Designing a minibinder against the sulfurtransferase GlpE

A tyrosine on a helix of GlpE, a thiosulfate sulfurtransferase from Gammaproteobacteria, offers its broad ring to a 70-residue minibinder. Every structure and binding effect described here comes from computation, and none from experiment.

Target sequence: MSNWTHITADELLPNITEWNIVDIRDGNAFSQGHIPGAFHLTNDNVYDYIHKHDFTTPLVVVCYVGNSSRGAAEVLSNSGFENVYSLDGGMSFWRSAHPNIIEFQDD

Starting binder: MERYPPLPEAEIQRRLRAIQREFERFAARVRRRYPSDDPRQRRIRDELIGRGRARAGARSFELIIRYRPP

Predicted starting complex, target first:
Amino acid sequence: MSNWTHITADELLPNITEWNIVDIRDGNAFSQGHIPGAFHLTNDNVYDYIHKHDFTTPLVVVCYVGNSSRGAAEVLSNSGFENVYSLDGGMSFWRSAHPNIIEFQDD
Amino acid sequence: MERYPPLPEAEIQRRLRAIQREFERFAARVRRRYPSDDPRQRRIRDELIGRGRARAGARSFELIIRYRPP
């Protein structure tokens, strides 16, 4: 039973310091630019993320263009997260909408 | 991120359902072993079910990331 929803880049922007953001892209893509404060969610850390995380804070899932994040959002919602969103257009659209609001790992 | 050859959506859904059913069987076994509302039993039951749910979630996440097109 899905209880995740879509969110646009403009809707996410005012909440980026208060909500949790997970980025499911590969490590190179994450290092080359991600939404400020995003956590790189990987197969190596997802168990701990689900087991020990605060389920009540809104959680936004980010992928490349907004497709894979829908499936990941459904999985996370079924794993106990109460308010899960998938970012429409993924990181591709975020770069277009907010090109100056991007964090780089190792910068 | 390592990707495998894509699977048909129907196969992905079958595997996701199988993961969920495995978790449900595990949770049912835990509830039968620790059926009481006694605080000690409740703590053990909740911890075991929580770990099982996180494992099922992680397996489901891996399936989505590795086999579904980006």

That tyrosine is the target's Tyr47. In the starting model, the binder's second helix lays Ala54, Arg55 and Ala58 against it, while Phe61 settles among the target's Ile24, Leu41, Thr42, Asn43, Val46 and Ala72. Each candidate carries mutations in the binder and is compared with the parent sequence, the best design up to that point.

Does the variant with S60Q and P70D lose affinity for the target? Prediction: No, it gains affinity. On the binder's second helix, Gln60 keeps the contact that serine made with the target's Val75. At the binder's tip, Pro70 only brushed the target's Asn67 and Ser68, whereas Asp70 lies against Cys63, Tyr64 and Ser68 and hydrogen-bonds to the backbone of that stretch. Backbone amides often welcome a carboxylate, but either mutation could account for the gain. Both enter the parent sequence.

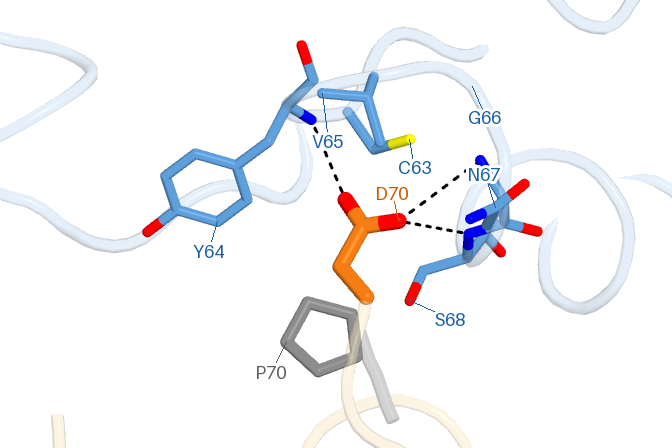
P70D beside the target's Cys63 to Ser68, with the old side chain gray, the new one orange and target residues blue. Each close-up shows one of several predicted models, with close polar atoms joined by dashes; a bond that most other predictions lack is treated as absent in the text.

With R3Y and R51H, is binding tightened or loosened? Prediction: Loosened, by the look of it. Arg3, in the binder's opening loop, grazed the target's Tyr64, and tyrosine there finds no lasting partner. At helix position 51, histidine keeps arginine's contact with the target's His51 and adds a hydrogen bond to Tyr47. A new hydrogen bond is evidently no guarantee of improvement.

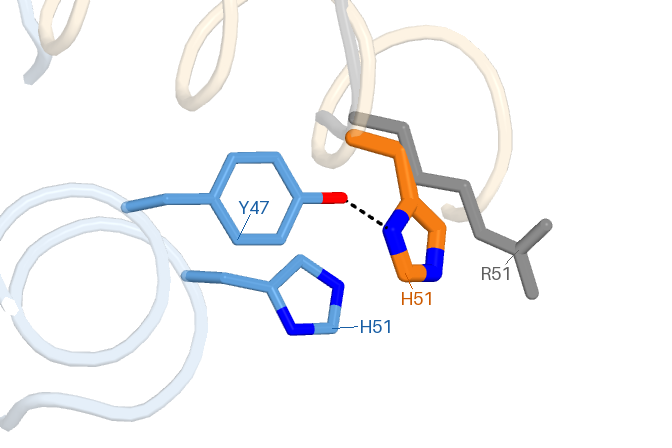
R51H with the target's Tyr47 and His51.

Is the pairing of E47W and A58V harmful or helpful to the complex? Prediction: Very harmful. The binder's Glu47 sat lightly against the target's His51, and its Ala58 against Tyr47, but the candidate has no reliable bound arrangement. Both side chains grow, and branched valine suits a helix less well than alanine, so either could be responsible.

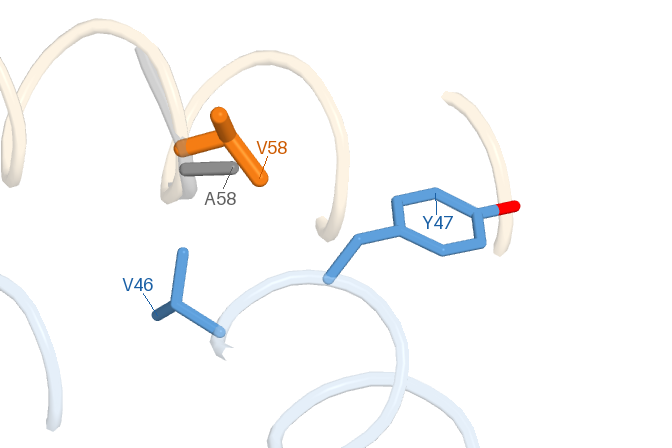
A58V with the target's Val46 and Tyr47.

Do R51K and G57A cost the binder affinity? Prediction: Yes, a great deal. Lysine still meets the target's His51, and alanine, like the helix glycine before it, only skims the target's Ile50, Val75 and Ser79. Farther off, the binder's Asp70 loses touch with the target's Tyr64. The added methyl may nudge the helix, though the local contacts do not explain so large a drop.

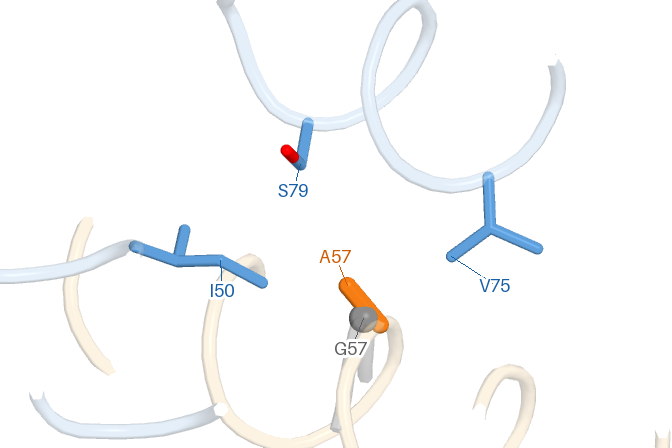
G57A with the target's Ile50, Val75 and Ser79.

Do R51M and Q60Y tighten or loosen binding? Prediction: They appear to loosen it greatly. The parent sequence's contacts with the target's His51 and Val75 give way to a complex too uncertain to interpret. Methionine removes a charge and tyrosine adds a rigid ring, and their effects cannot be separated.

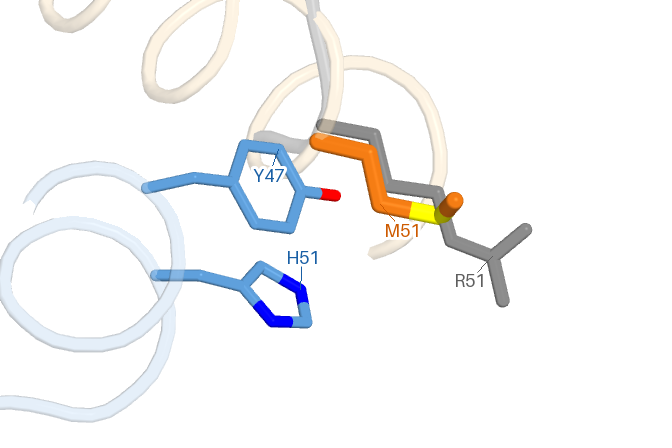
R51M with the target's Tyr47 and His51.

Is R51H alone harmful or helpful? Prediction: Harmful. Again the new histidine touches the target's His51 and hydrogen-bonds to Tyr47. This time no other mutation can share the blame, which suggests that arginine's reach or charge is worth more than the added bond.

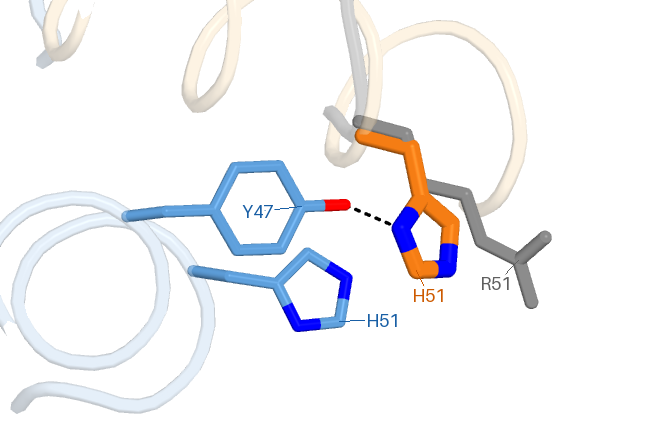
R51H, as a single mutation, near the target's Tyr47 and His51.

Does the variant with R51E and A58R lose affinity? Prediction: Yes, affinity is lost. Glutamate reverses the charge at binder position 51 yet stays against the target's His51. Arg58 contacts the target's Val46 in place of the Tyr47 that alanine met. Giving up a close fit to that ring may be costly, as may the charge reversal.

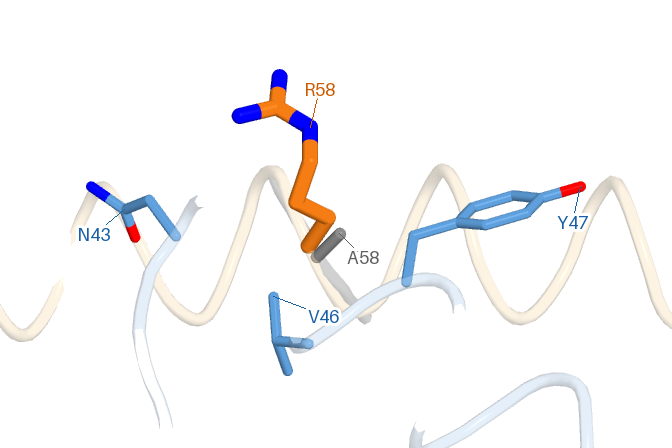
A58R with the target's Asn43, Val46 and Tyr47.

With R53D and R68E, is binding tightened or loosened? Prediction: Much loosened, it seems. The binder's Arg53 rested on the target's Ser79, and Arg68, in the binder's tail, brushed the target's Ser68 and Gly71. With both made acidic, no dependable placement emerges. The target is acidic overall, so repulsion is a plausible cause.

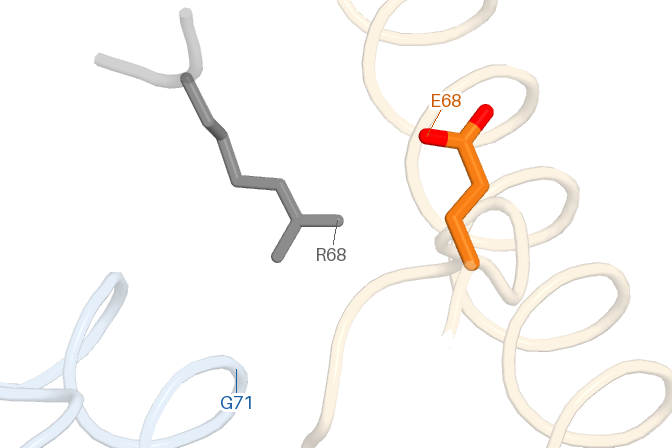
R68E near the target's Gly71, with the candidate overlaid on the parent sequence's bound position.

Are E47F and R51K together harmful or helpful? Prediction: Harmful. The binder's Glu47 had a faint contact with the target's His51, and phenylalanine holds none. Lys51 merely grazes the target's Tyr47 and His51, where arginine leaned firmly on the histidine. Both mutations thin out this end of the interface.

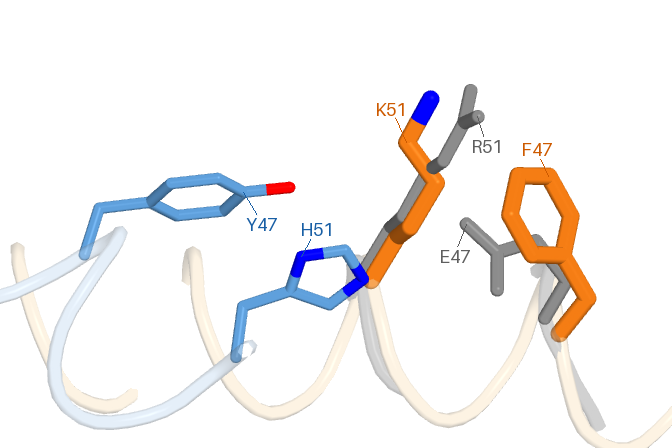
R51K and E47F with the target's Tyr47 and His51.

Does the R53H variant lose affinity? Prediction: Yes, and the loss is large. Arginine lay against the target's Ser79, while histidine hardly reaches Asn78 and Ser79. These residues end a target helix, where a positive charge is often favorable, so both arginine's length and its charge may matter.

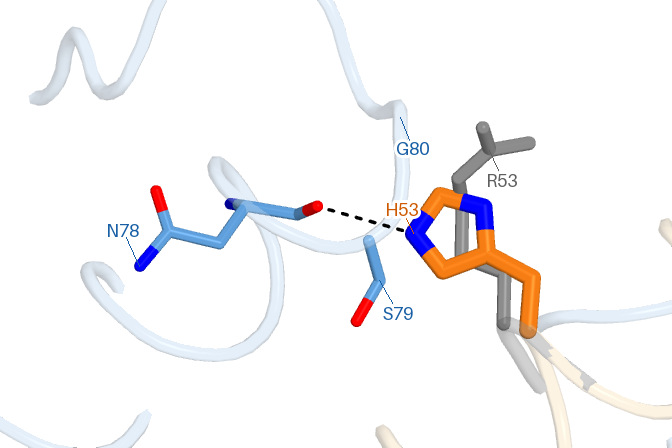
R53H with the target's Asn78, Ser79 and Gly80.

With G57A and I65V, does binding tighten or loosen? Prediction: It looks looser. Ala57 again only skims the target's Ile50, Val75 and Ser79. On the same binder helix, valine is a carbon smaller than Ile65 and keeps just a trace of its contact with the target's Ile24. Poorer hydrophobic filling may contribute, though neither mutation is tested alone.

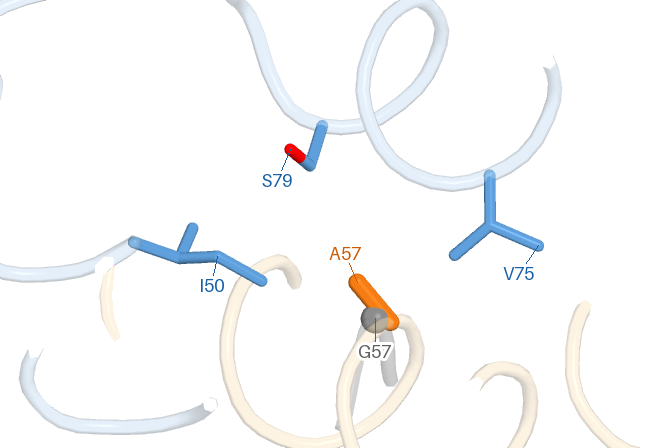
G57A beside the target's Ile50, Val75 and Ser79.

Is R51I harmful or helpful to the complex? Prediction: Harmful. Isoleucine touches the target's His51 just as arginine did, so the contacts offer no explanation. A short, branched, nonpolar side chain appears to be no substitute for arginine's long chain and charged tip.

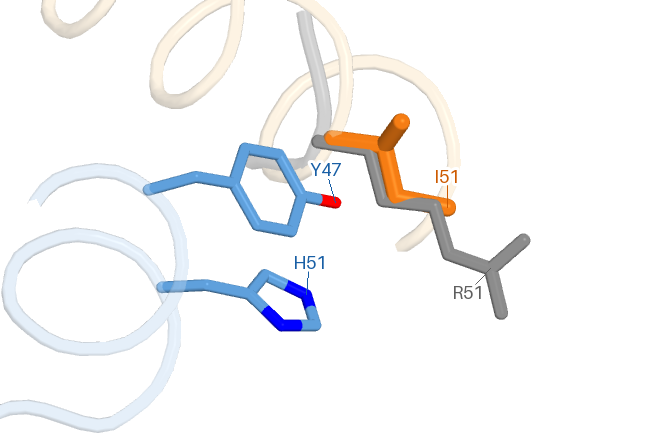
R51I with the target's Tyr47 and His51.

Does the binder lose affinity with A54Y and A58W? Prediction: Yes, severely. Ala54 nestled among the target's Tyr47, Ile50 and His51, and Ala58 met Tyr47 one turn later. With aromatic rings at both positions, the model cannot seat the binder with any certainty. The helices probably approach too closely to admit such bulk.

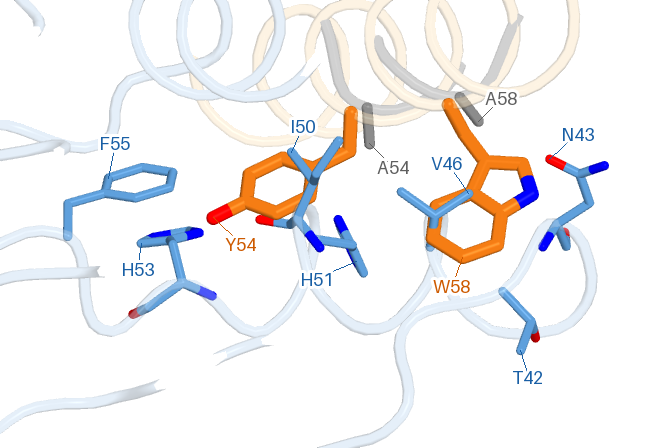
A54Y and A58W near the target's Asn43, Val46, Ile50 and His51, overlaid on the parent sequence's bound position.

With A54L and I65A, is binding tightened or loosened? Prediction: Greatly loosened, by the look of it. Again no trustworthy complex forms. Leucine may crowd the space Ala54 occupied beside the target's Tyr47, Ile50 and His51, while alanine removes most of the side chain that covered the target's Ile24. Either could unseat the helix.

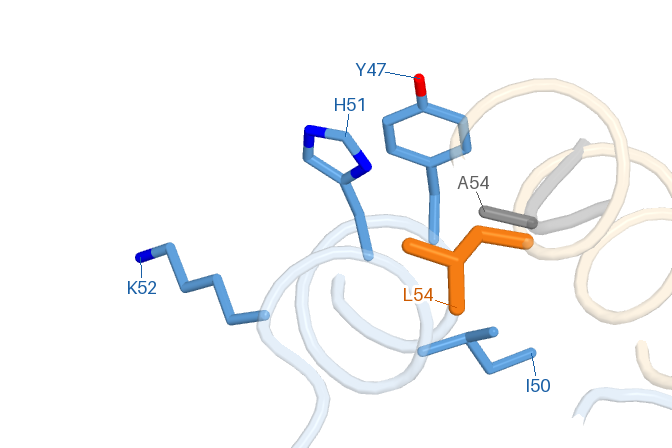
A54L near the target's Tyr47, Ile50 and His51, overlaid on the parent sequence's bound position.

Is R68S harmful or helpful? Prediction: Helpful. Arginine in the binder's tail brushed the target's Ser68 and Gly71, and serine brushes only Ser68. The gains lie nearby: the binder's Ile64 now reaches the target's Ala72, and Asp70 forms a backbone-to-backbone hydrogen bond with the target's Asn67. A small side chain may let the tail settle closer. R68S joins the parent sequence.

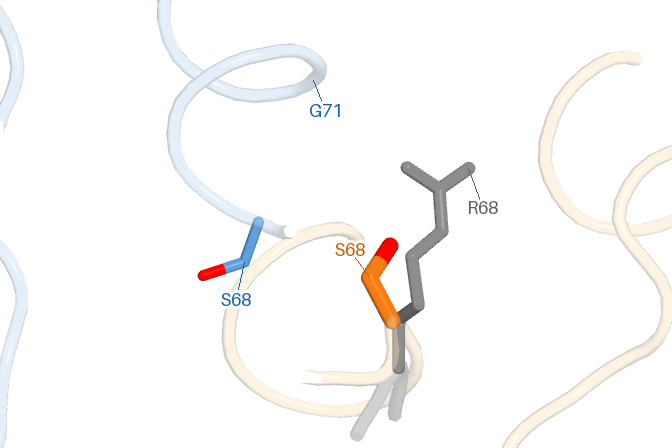
R68S with the target's Ser68 and Gly71.

Does the variant with Q41A and D70P lose affinity? Prediction: No, it gains affinity. Binder position 41 has no lasting target contact as either residue, though alanine may steady its helix. The restored Pro70 stays against the target's Tyr64 and trades Asp70's backbone hydrogen bonds with Asn67 and Ser68 for one with Val65. The binder's Pro69 gains a backbone bond to the target's Ser68. Proline may stiffen the tail usefully, but neither mutation can be credited alone. Both are carried forward.

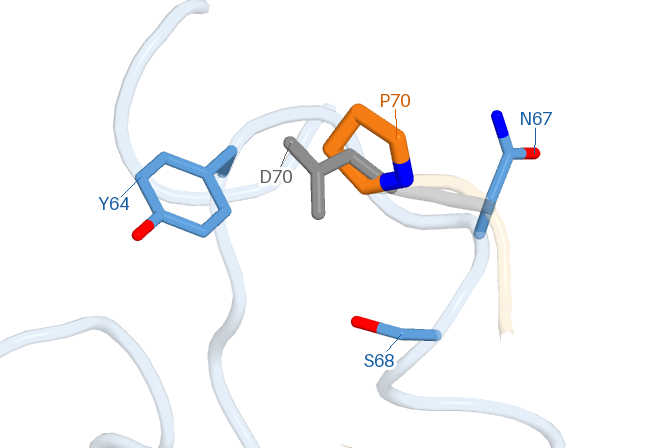
D70P with the target's Tyr64, Asn67 and Ser68.

With R55L and I64F, is binding tightened or loosened? Prediction: Apparently loosened a great deal. Leu55 keeps arginine's contact with the target's Tyr47. The binder's Ile64 fitted against the target's Ser68, Gly71 and Ala72, whereas phenylalanine shifts to Gly71 and Val75. The tail also loses its hold on the target's Ser68 and Tyr64. The larger ring may lever it away, although losing Arg55's charge could also count.

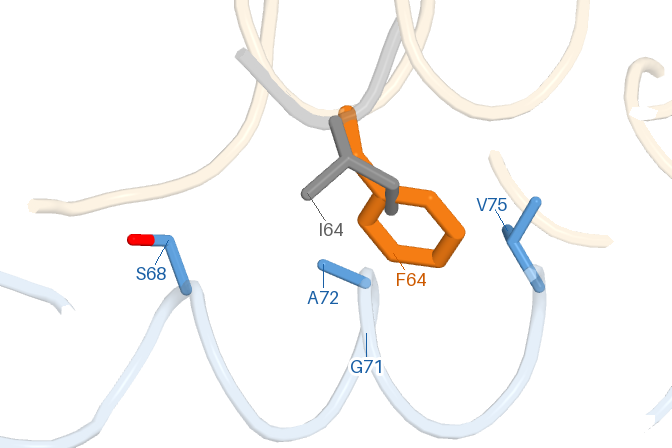
I64F with the target's Ser68, Gly71, Ala72 and Val75.

The best design overall is therefore the parent sequence after Q41A and D70P. It differs from the start by Q41A, S60Q and R68S, and is predicted to bind far better, with a confidently modelled interface.

Final binder: MERYPPLPEAEIQRRLRAIQREFERFAARVRRRYPSDDPRARRIRDELIGRGRARAGARQFELIIRYSPP

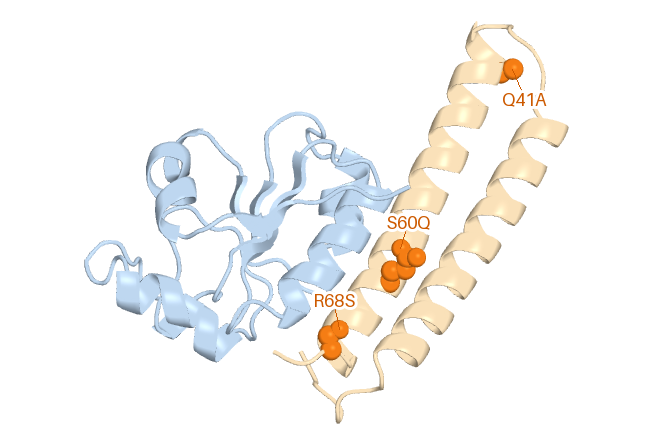
The whole final complex, with the target pale blue, the binder pale orange and side chains that differ from the start as orange spheres.

What does this target want? The predictions favor a closely fitted helix with small residues at binder positions 54, 57 and 58, facing the target's Tyr47 and Ile50. Every candidate that enlarges them fares worse, although always alongside another mutation. The binder's Phe61, never varied, fills the largely hydrophobic patch around the target's Ile24, Leu41 and Val46, and its Ile64 and Ile65 supply aliphatic contacts with the target's Ala72 and Ile24.

Around that core, the predictions favor long polar side chains on the binder. The evidence is clearest for Arg51 against the target's His51 and Arg53 against Ser79, while Glu47, Arg55 and Gln60 meet the target's His51, Tyr47 and Val75, respectively. In the tail, they favor a small serine at position 68, followed by prolines whose backbone bonds to the target's Val65 and Ser68. Avoid adding bulk where the helices meet, trimming Ile65 or replacing the arginines at 51 and 53, even when a substitute offers a new hydrogen bond.